The starting design is a 65-residue minibinder against a hemerythrin-like domain-containing protein from Alphaproteobacteria.

Target: MTKDSERLLTTARGGKAKTGPFNNPLDFIAEDHMREREVCALIDKLVTASSTKSAERKMIVEFLTEQLPLHLADEEIDLFPMMLERCDPEEEIKELIEKLEADHGHALADAPAIAALIEVNKTSDTGFSEKACARMIDFAGHARRHLILENAIILPIARVRLTEDDLETMRNHMRERRLDHHKEKTK

Starting design: MKKSKIKKYTNFIEYVQDYYDDSGNSGKKQLKKEIKEFEKEFGDTGSPYQRIALKEIVKELFDYI

A model of the two together, with the target as the first chain:
Amino acid sequence: MTKDSERLLTTARGGKAKTGPFNNPLDFIAEDHMREREVCALIDKLVTASSTKSAERKMIVEFLTEQLPLHLADEEIDLFPMMLERCDPEEEIKELIEKLEADHGHALADAPAIAALIEVNKTSDTGFSEKACARMIDFAGHARRHLILENAIILPIARVRLTEDDLETMRNHMRERRLDHHKEKTK
Amino acid sequence: MKKSKIKKYTNFIEYVQDYYDDSGNSGKKQLKKEIKEFEKEFGDTGSPYQRIALKEIVKELFDYI
Repeated sequence: MTKDSERLLTTARGGKAKTGPFNNPLDFIAEDHMREREVCALIDKLVTASSTKSAERKMIVEFLTEQLPLHLADEEIDLFPMMLERCDPEEEIKELIEKLEADHGHALADAPAIAALIEVNKTSDTGFSEKACARMIDFAGHARRHLILENAIILPIARVRLTEDDLETMRNHMRERRLDHHKEKTK
Repeated sequence: MKKSKIKKYTNFIEYVQDYYDDSGNSGKKQLKKEIKEFEKEFGDTGSPYQRIALKEIVKELFDYI
């Protein structure tokens, strides 16, 4: 569990989120995008560098297997449906959201395999195969392209259109998802 | 409604990404010029939401290249 995840779990148990890490759920999503970009850079480093720290490998695997599914749930269960409800038809975001959801499906399908490749490699004297390297580079490249659409189009519109009740719902669901995830790990 | 600025923004973003992914640093100067021209073309038009998105597009694309 990362330091951010541990802090968020503690806050979720403590009460209302006006001052916690979920105070602005759209800012939390933007911070998740920053973390994802950092992981993409670590993936590139893992593929190309002569040496890689075990902590960096852990960060990638934890992101792919734990953080990414939670982040995508925040977007697909709450953010995107709320935007479809709040936005005027003339804003025409439905096609963009459908594209983003397709991107998410591909990422969720591929992330466990990439995490498994990284886990197997830590016990191998050889580097990654050419095919594994291409797969990892492609994942990171697609993620970078995808995040620009979310940062530049989705989030600015959401900041204007989502209501305070929407944001409260997002905060509660973010807390519940991460609390449920933590309980599953400790069972 | 067929004439969404969001579609034009998405298409431009993908154009810049495709161009830079193919050209790397050799295309960077041309892309900076094209990003500035895009901002100028759309900066005074569109809804308040579209103008905010345009500013973020320019920022994100400069960071991408």

All structures and binding outcomes here are predicted by a computer model, not measured.

The binder rests on a mostly helical site through its first and third helices. In helix 1, Lys7 and Glu14 form salt bridges with target Glu95 and Lys99, respectively, and Gln17, Asp18 and Asp21 gather around target Arg145. Helix 3 lies along the target from Arg145 to Val160 and also reaches target Arg37. Each design is built on the best so far, called the template, and compared with it.

## Design 1

T10W, I13Y and D21M alter helix 1. In the template, Thr10 grazes target Leu96, Leu149 and Ile153, Ile13 rests against target Ile148, Leu149 and Ile153, and Asp21 pairs with target Arg145. The result is a far poorer predicted binder, with no reliable placement. Two new aromatic rings may crowd the interface, though removing the charge could also contribute.

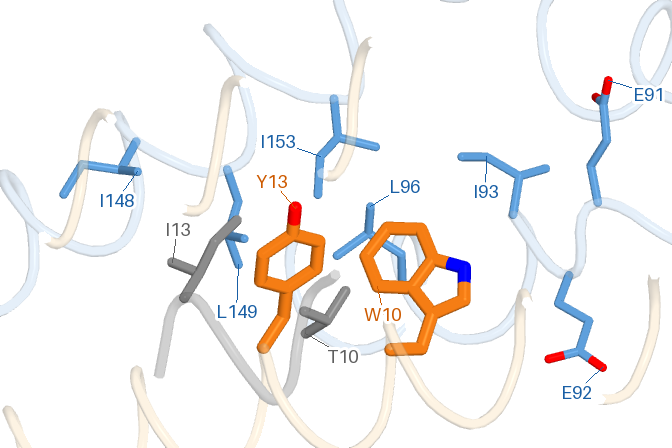
I13Y and T10W near target Leu96, Ile148, Leu149 and Ile153, with old side chains gray, new ones orange and target residues blue. Only one of the repeated predictions is pictured each time, with dashes for its possible hydrogen bonds; the text follows the consensus of the predictions, so the two can differ.

## Design 2

E60T replaces a helix 3 glutamate that forms a salt bridge with target Arg37, hydrogen-bonds to Asn151 and lies against Ile148. This makes a much poorer predicted binder. Thr60 touches target Ile148 and Ala152 but makes neither polar interaction, probably because it is short and uncharged.

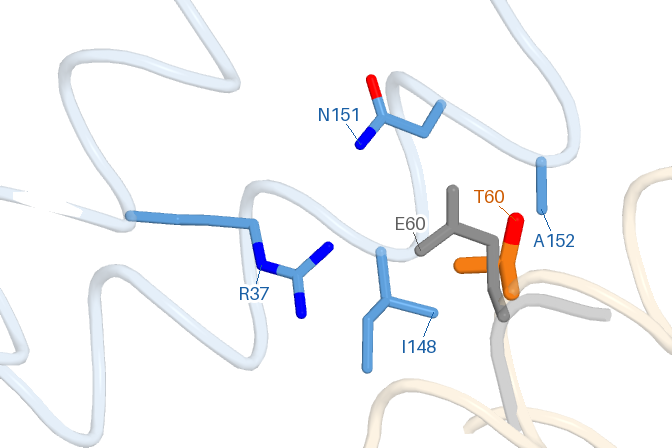
E60T with target Arg37, Ile148, Asn151 and Ala152.

## Design 3

E14F and D21T replace acidic partners of target Lys99 and Arg145, while Y49H changes a helix 3 ring lying against target Glu91, Ile157 and Val160. The design is a far poorer predicted binder. In a shifted pose, Phe14 meets target Leu149, Thr21 meets Arg145, and His49 meets Pro156 and Arg159. Lost salt bridges, including that of binder Lys7, are a plausible cause, but no edit is isolated.

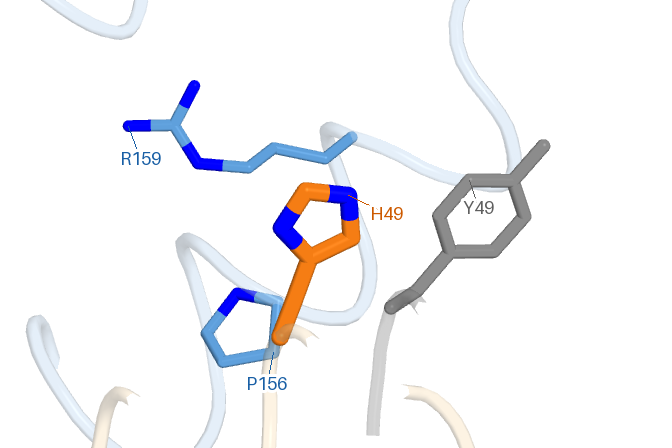
Y49H near target Pro156 and Arg159, with the old binder laid onto the new pose.

## Design 4

I13V trims the side chain that contacts target Ile148, Leu149 and Ile153. It yields a comparable predicted binder, and the template keeps Ile13. Val13 retains only target Leu149, while binder Ser4 and Tyr49 gain hydrogen bonds to target Glu91 and binder Ile57 reaches target Ile153. These gains may offset the lost packing.

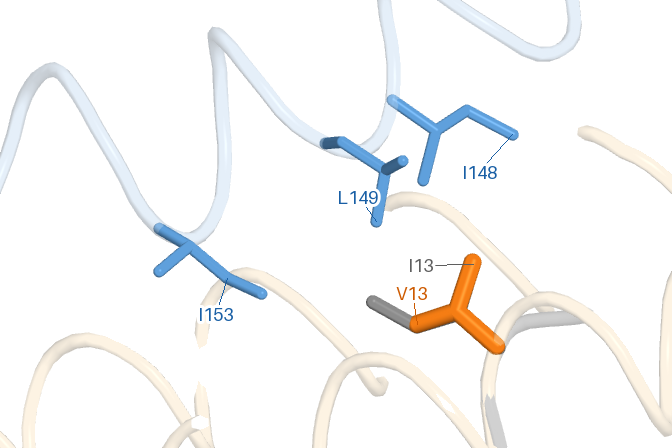
I13V with target Ile148, Leu149 and Ile153.

## Design 5

I6R changes a helix 1 residue in light contact with target Glu91, Glu92, Leu96, Ile153 and Ile157. A much poorer predicted binder results, and its position is uncertain. Despite the nearby glutamates, a long, charged side chain probably fits badly among the three hydrophobic residues.

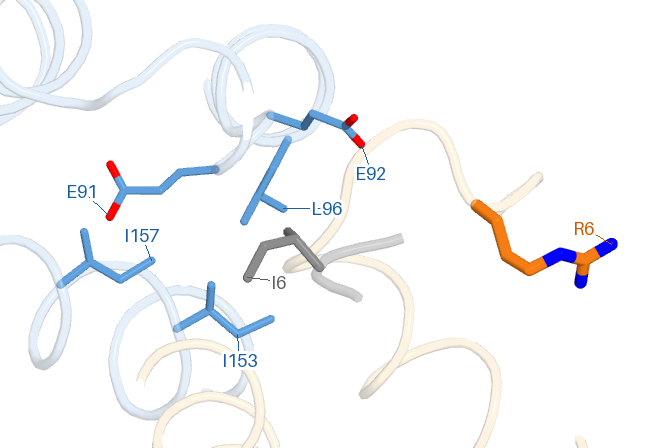
I6R laid onto the earlier pose, with target Glu91, Glu92, Leu96, Ile153 and Ile157.

## Design 6

P48E, Y49T and A53S all fall in helix 3. Pro48 has no lasting target contact, Tyr49 lies against target Glu91, Ile157 and Val160, and Ala53 skims target Ala152 and Pro156. Together they give a better predicted binder, and all three enter the template. Glu48 stays clear of the target, Thr49 keeps only Val160, and Ser53 hydrogen-bonds to the backbone of Ala152. That bond may help, but the three contributions cannot be separated.

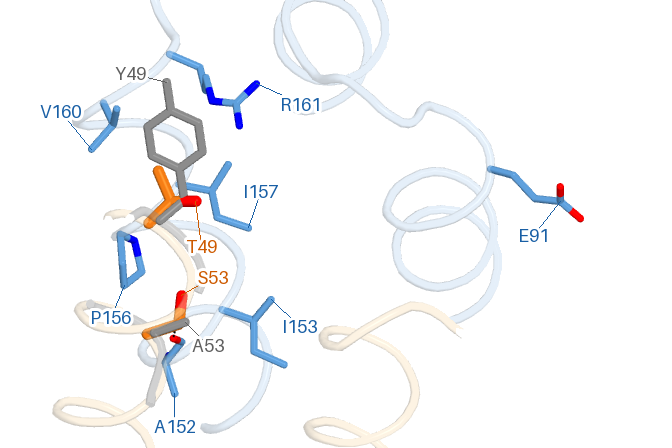
Y49T and A53S with target Glu91, Ala152, Pro156, Ile157 and Val160.

## Design 7

S4H changes a loop residue resting on target Glu92, K5V a helix 1 residue without a steady partner, and S53F the serine bonded to target Ala152. This is a poorer predicted binder. His4 hydrogen-bonds to target Glu92 and Phe53 contacts target Pro156 and Ile157, but binder Thr49 and Glu56 lose target Val160 and Ala152. The ring may wedge helix 3 away, although the other edits could matter.

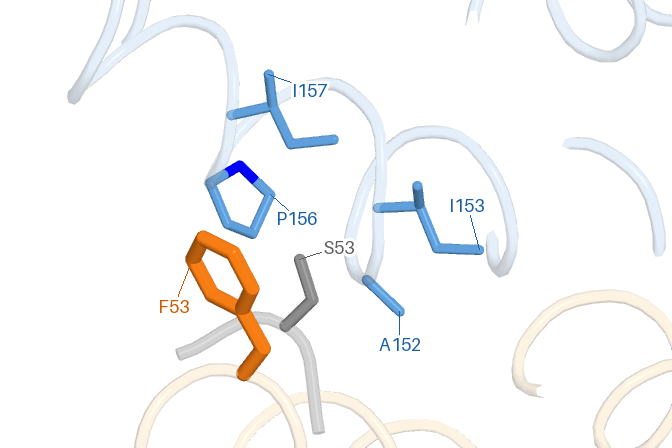
S53F with target Ala152, Ile153, Pro156 and Ile157.

## Design 8

K5Y, K7G and I57R come together. Lys5 makes no persistent contact, Lys7 pairs with target Glu95, and Ile57, in helix 3, sits on target Ala152. The combination is a far poorer predicted binder. Tyr5 finds no partner, Gly7 only brushes target Glu92, and Arg57 stays on Ala152. Glycine gives up a salt bridge and may loosen the helix, while arginine may disturb nonpolar packing.

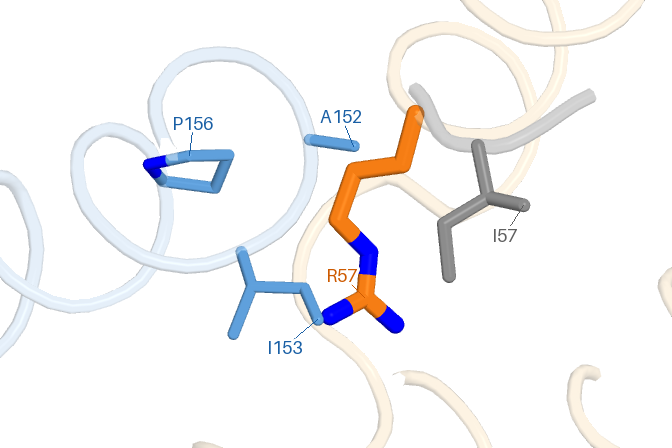
I57R with target Ala152, Ile153 and Pro156.

## Design 9

I57R alone replaces the isoleucine on target Ala152. It too is a far poorer predicted binder, so this edit could account for the previous result. Arg57 keeps that contact, but binder Glu56 loses target Ala152 and Pro156, and binder Ile6 loses target Ile153. A bulky charge on this nonpolar patch seems to unsettle the surrounding packing.

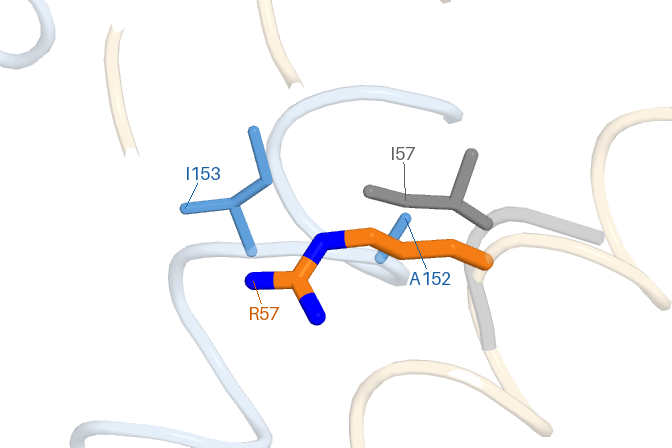
I57R with target Ala152 and Ile153.

## Design 10

T10L enlarges the residue lying just within reach of target Leu96, Leu149 and Ile153. The edit produces a much poorer predicted binder. The pose moves, Leu10 has no stable contact, and binder Ile6 and Ile13 both leave target Ile153. Space here is probably limited, which would also fit the tryptophan in design 1.

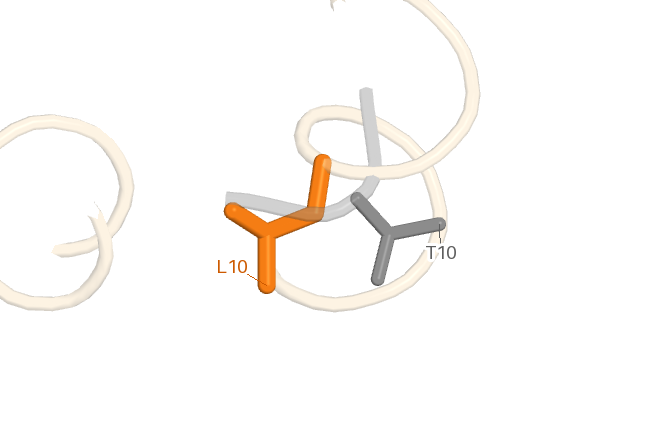
T10L with the old binder laid onto the new pose and no target residue near enough to draw.

## Design 11

Y64Q removes the ring near the end of helix 3 that lies against target Arg145 and Ile148. The design is a poorer predicted binder. Gln64 keeps only Ile148, binder Gln17 loses its hydrogen bond to the Arg145 backbone, and binder Ile13 loses target Ile153. The broad ring may steady this end of the interface for both helices.

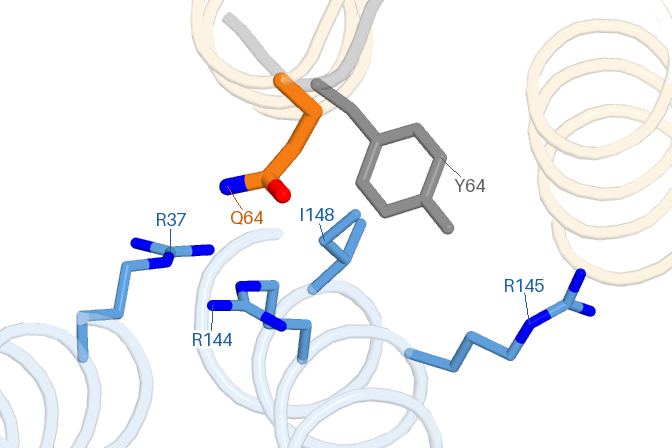
Y64Q with target Arg37, Arg144, Arg145 and Ile148.

## Design 12

E60F puts an aromatic ring in place of the glutamate engaging target Arg37, Ile148 and Asn151. The outcome is a far poorer predicted binder. The binder shifts, leaving Phe60 without a steady partner. As with threonine, the likely cause is the missing salt bridge and hydrogen bond.

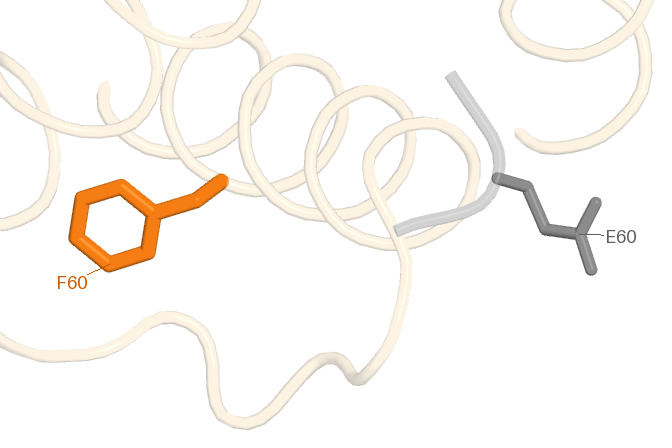
E60F with the old binder laid onto the new pose and no target residue within drawing distance.

## Design 13

S53V replaces the serine that hydrogen-bonds to the backbone of target Ala152. This gives a better predicted binder, which becomes the template. Val53 nestles against target Ile153 and Ile157, while binder Thr49 lets go of target Val160. Compact hydrophobic packing appears to be worth more than the hydrogen bond, whereas phenylalanine may be too large.

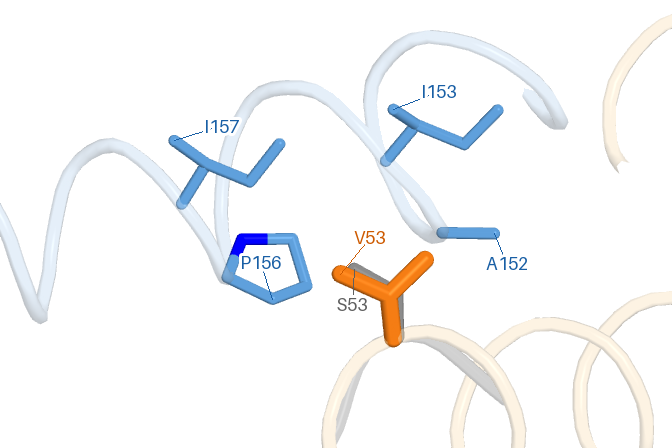
S53V with target Ala152, Ile153, Pro156 and Ile157.

## Design 14

E56K, E60R and L61Y alter helix 3. Glu56 rests on target Ala152 and Pro156, Glu60 engages target Arg37, Ile148, Asn151 and Ala152, and Leu61 grazes Ile148. They make a much poorer predicted binder that cannot be placed with confidence. Repulsion between binder Arg60 and target Arg37 is plausible, though that edit is not tested alone.

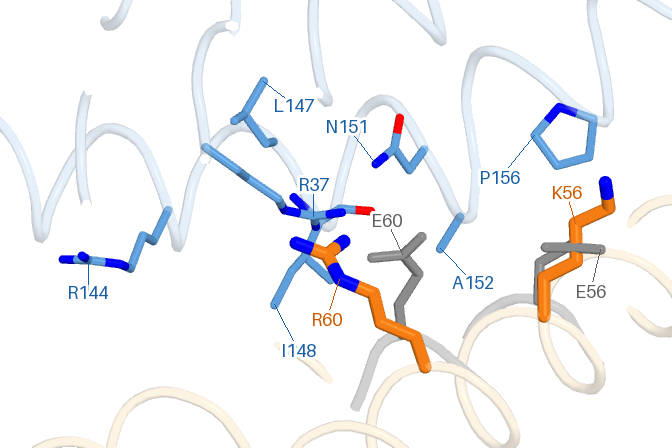
E60R and E56K laid onto the earlier pose, with target Arg37, Asn151, Ala152 and Pro156.

## Design 15

I6E, I57M and E60R change the isoleucine skimming target Leu96 and Ile153, the isoleucine on target Ala152, and the partner of target Arg37. This is again a far poorer predicted binder with no dependable pose. Charge beside hydrophobic residues at position 6 and reversed charge at position 60 may both hurt, and the effect of methionine is unknown.

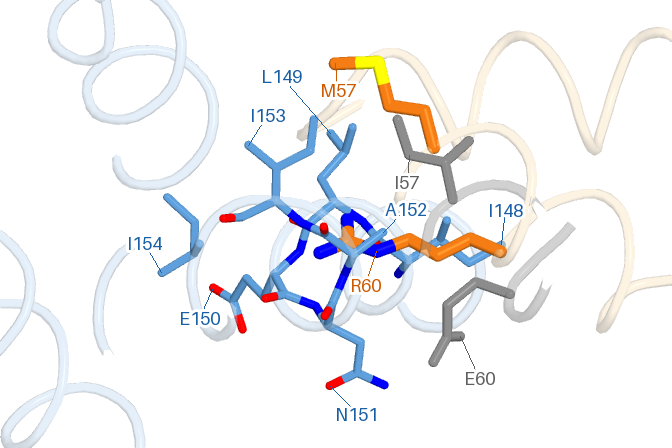
E60R and I57M laid onto the earlier pose, with target Ile148, Asn151, Ala152 and Ile153.

## Design 16

S4H, I6S and E60R are combined. Ser4 hydrogen-bonds to the backbone of target Glu91 and touches Glu92, Ile6 lightly meets the neighboring hydrophobic patch, and Glu60 pairs with target Arg37. The result is a poorer predicted binder. It adopts a different pose in which none of the new residues holds a contact, perhaps because the original anchors are gone. The contacts do not explain why the drop is smaller than in the other E60R designs.

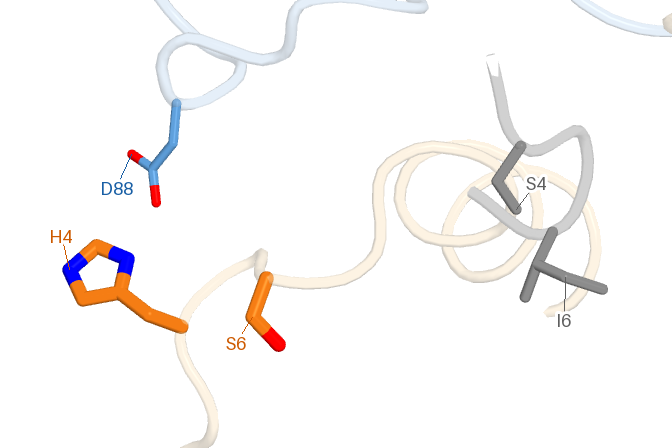
S4H and I6S with target Asp88, the old binder laid onto the new pose.

## The final template

Design 13 is the best overall, carrying P48E, Y49T and A53V relative to the start. It is a far better predicted binder than the starting design, and its interface is modelled with confidence.

Final design: MKKSKIKKYTNFIEYVQDYYDDSGNSGKKQLKKEIKEFEKEFGDTGSETQRIVLKEIVKELFDYI

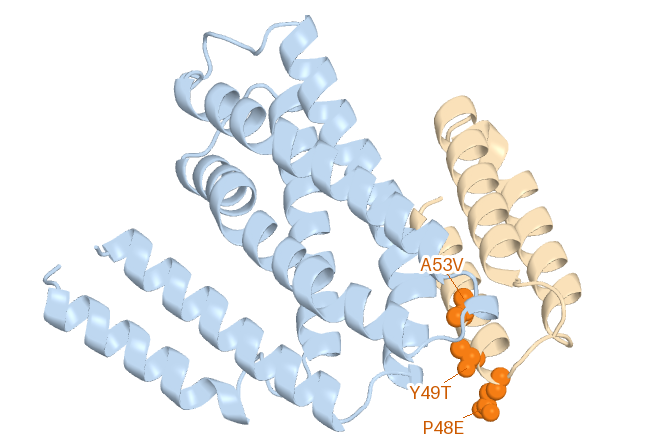
The final complex, with the target pale blue, the binder pale orange and the side chains changed from the start as orange spheres.

## What this target wants

The predictions favor modestly sized side chains over the target's nonpolar patch of Leu149, Ala152, Ile153 and Ile157. On the binder, that means valine at 53, isoleucine at 6 and 57, isoleucine or valine at 13, and a small residue such as threonine at 10.

Around the patch, they favor binder Glu60 facing target Arg37 and Asn151, and the ring of Tyr64 against target Arg145 and Ile148. The final model also keeps the hydrogen bonds of binder Ser4 and Gln17 and the salt bridges of Lys7, Glu14, Asp18 and Asp21, though none is tested alone.

The predictions argue against arginine at binder positions 6 or 57, added bulk at 10, and giving up Glu60 or the ring at 64. Less certainly, they disfavor a large ring at 53. Positions 6 and 10 show that light contact with the target does not make a residue free to change.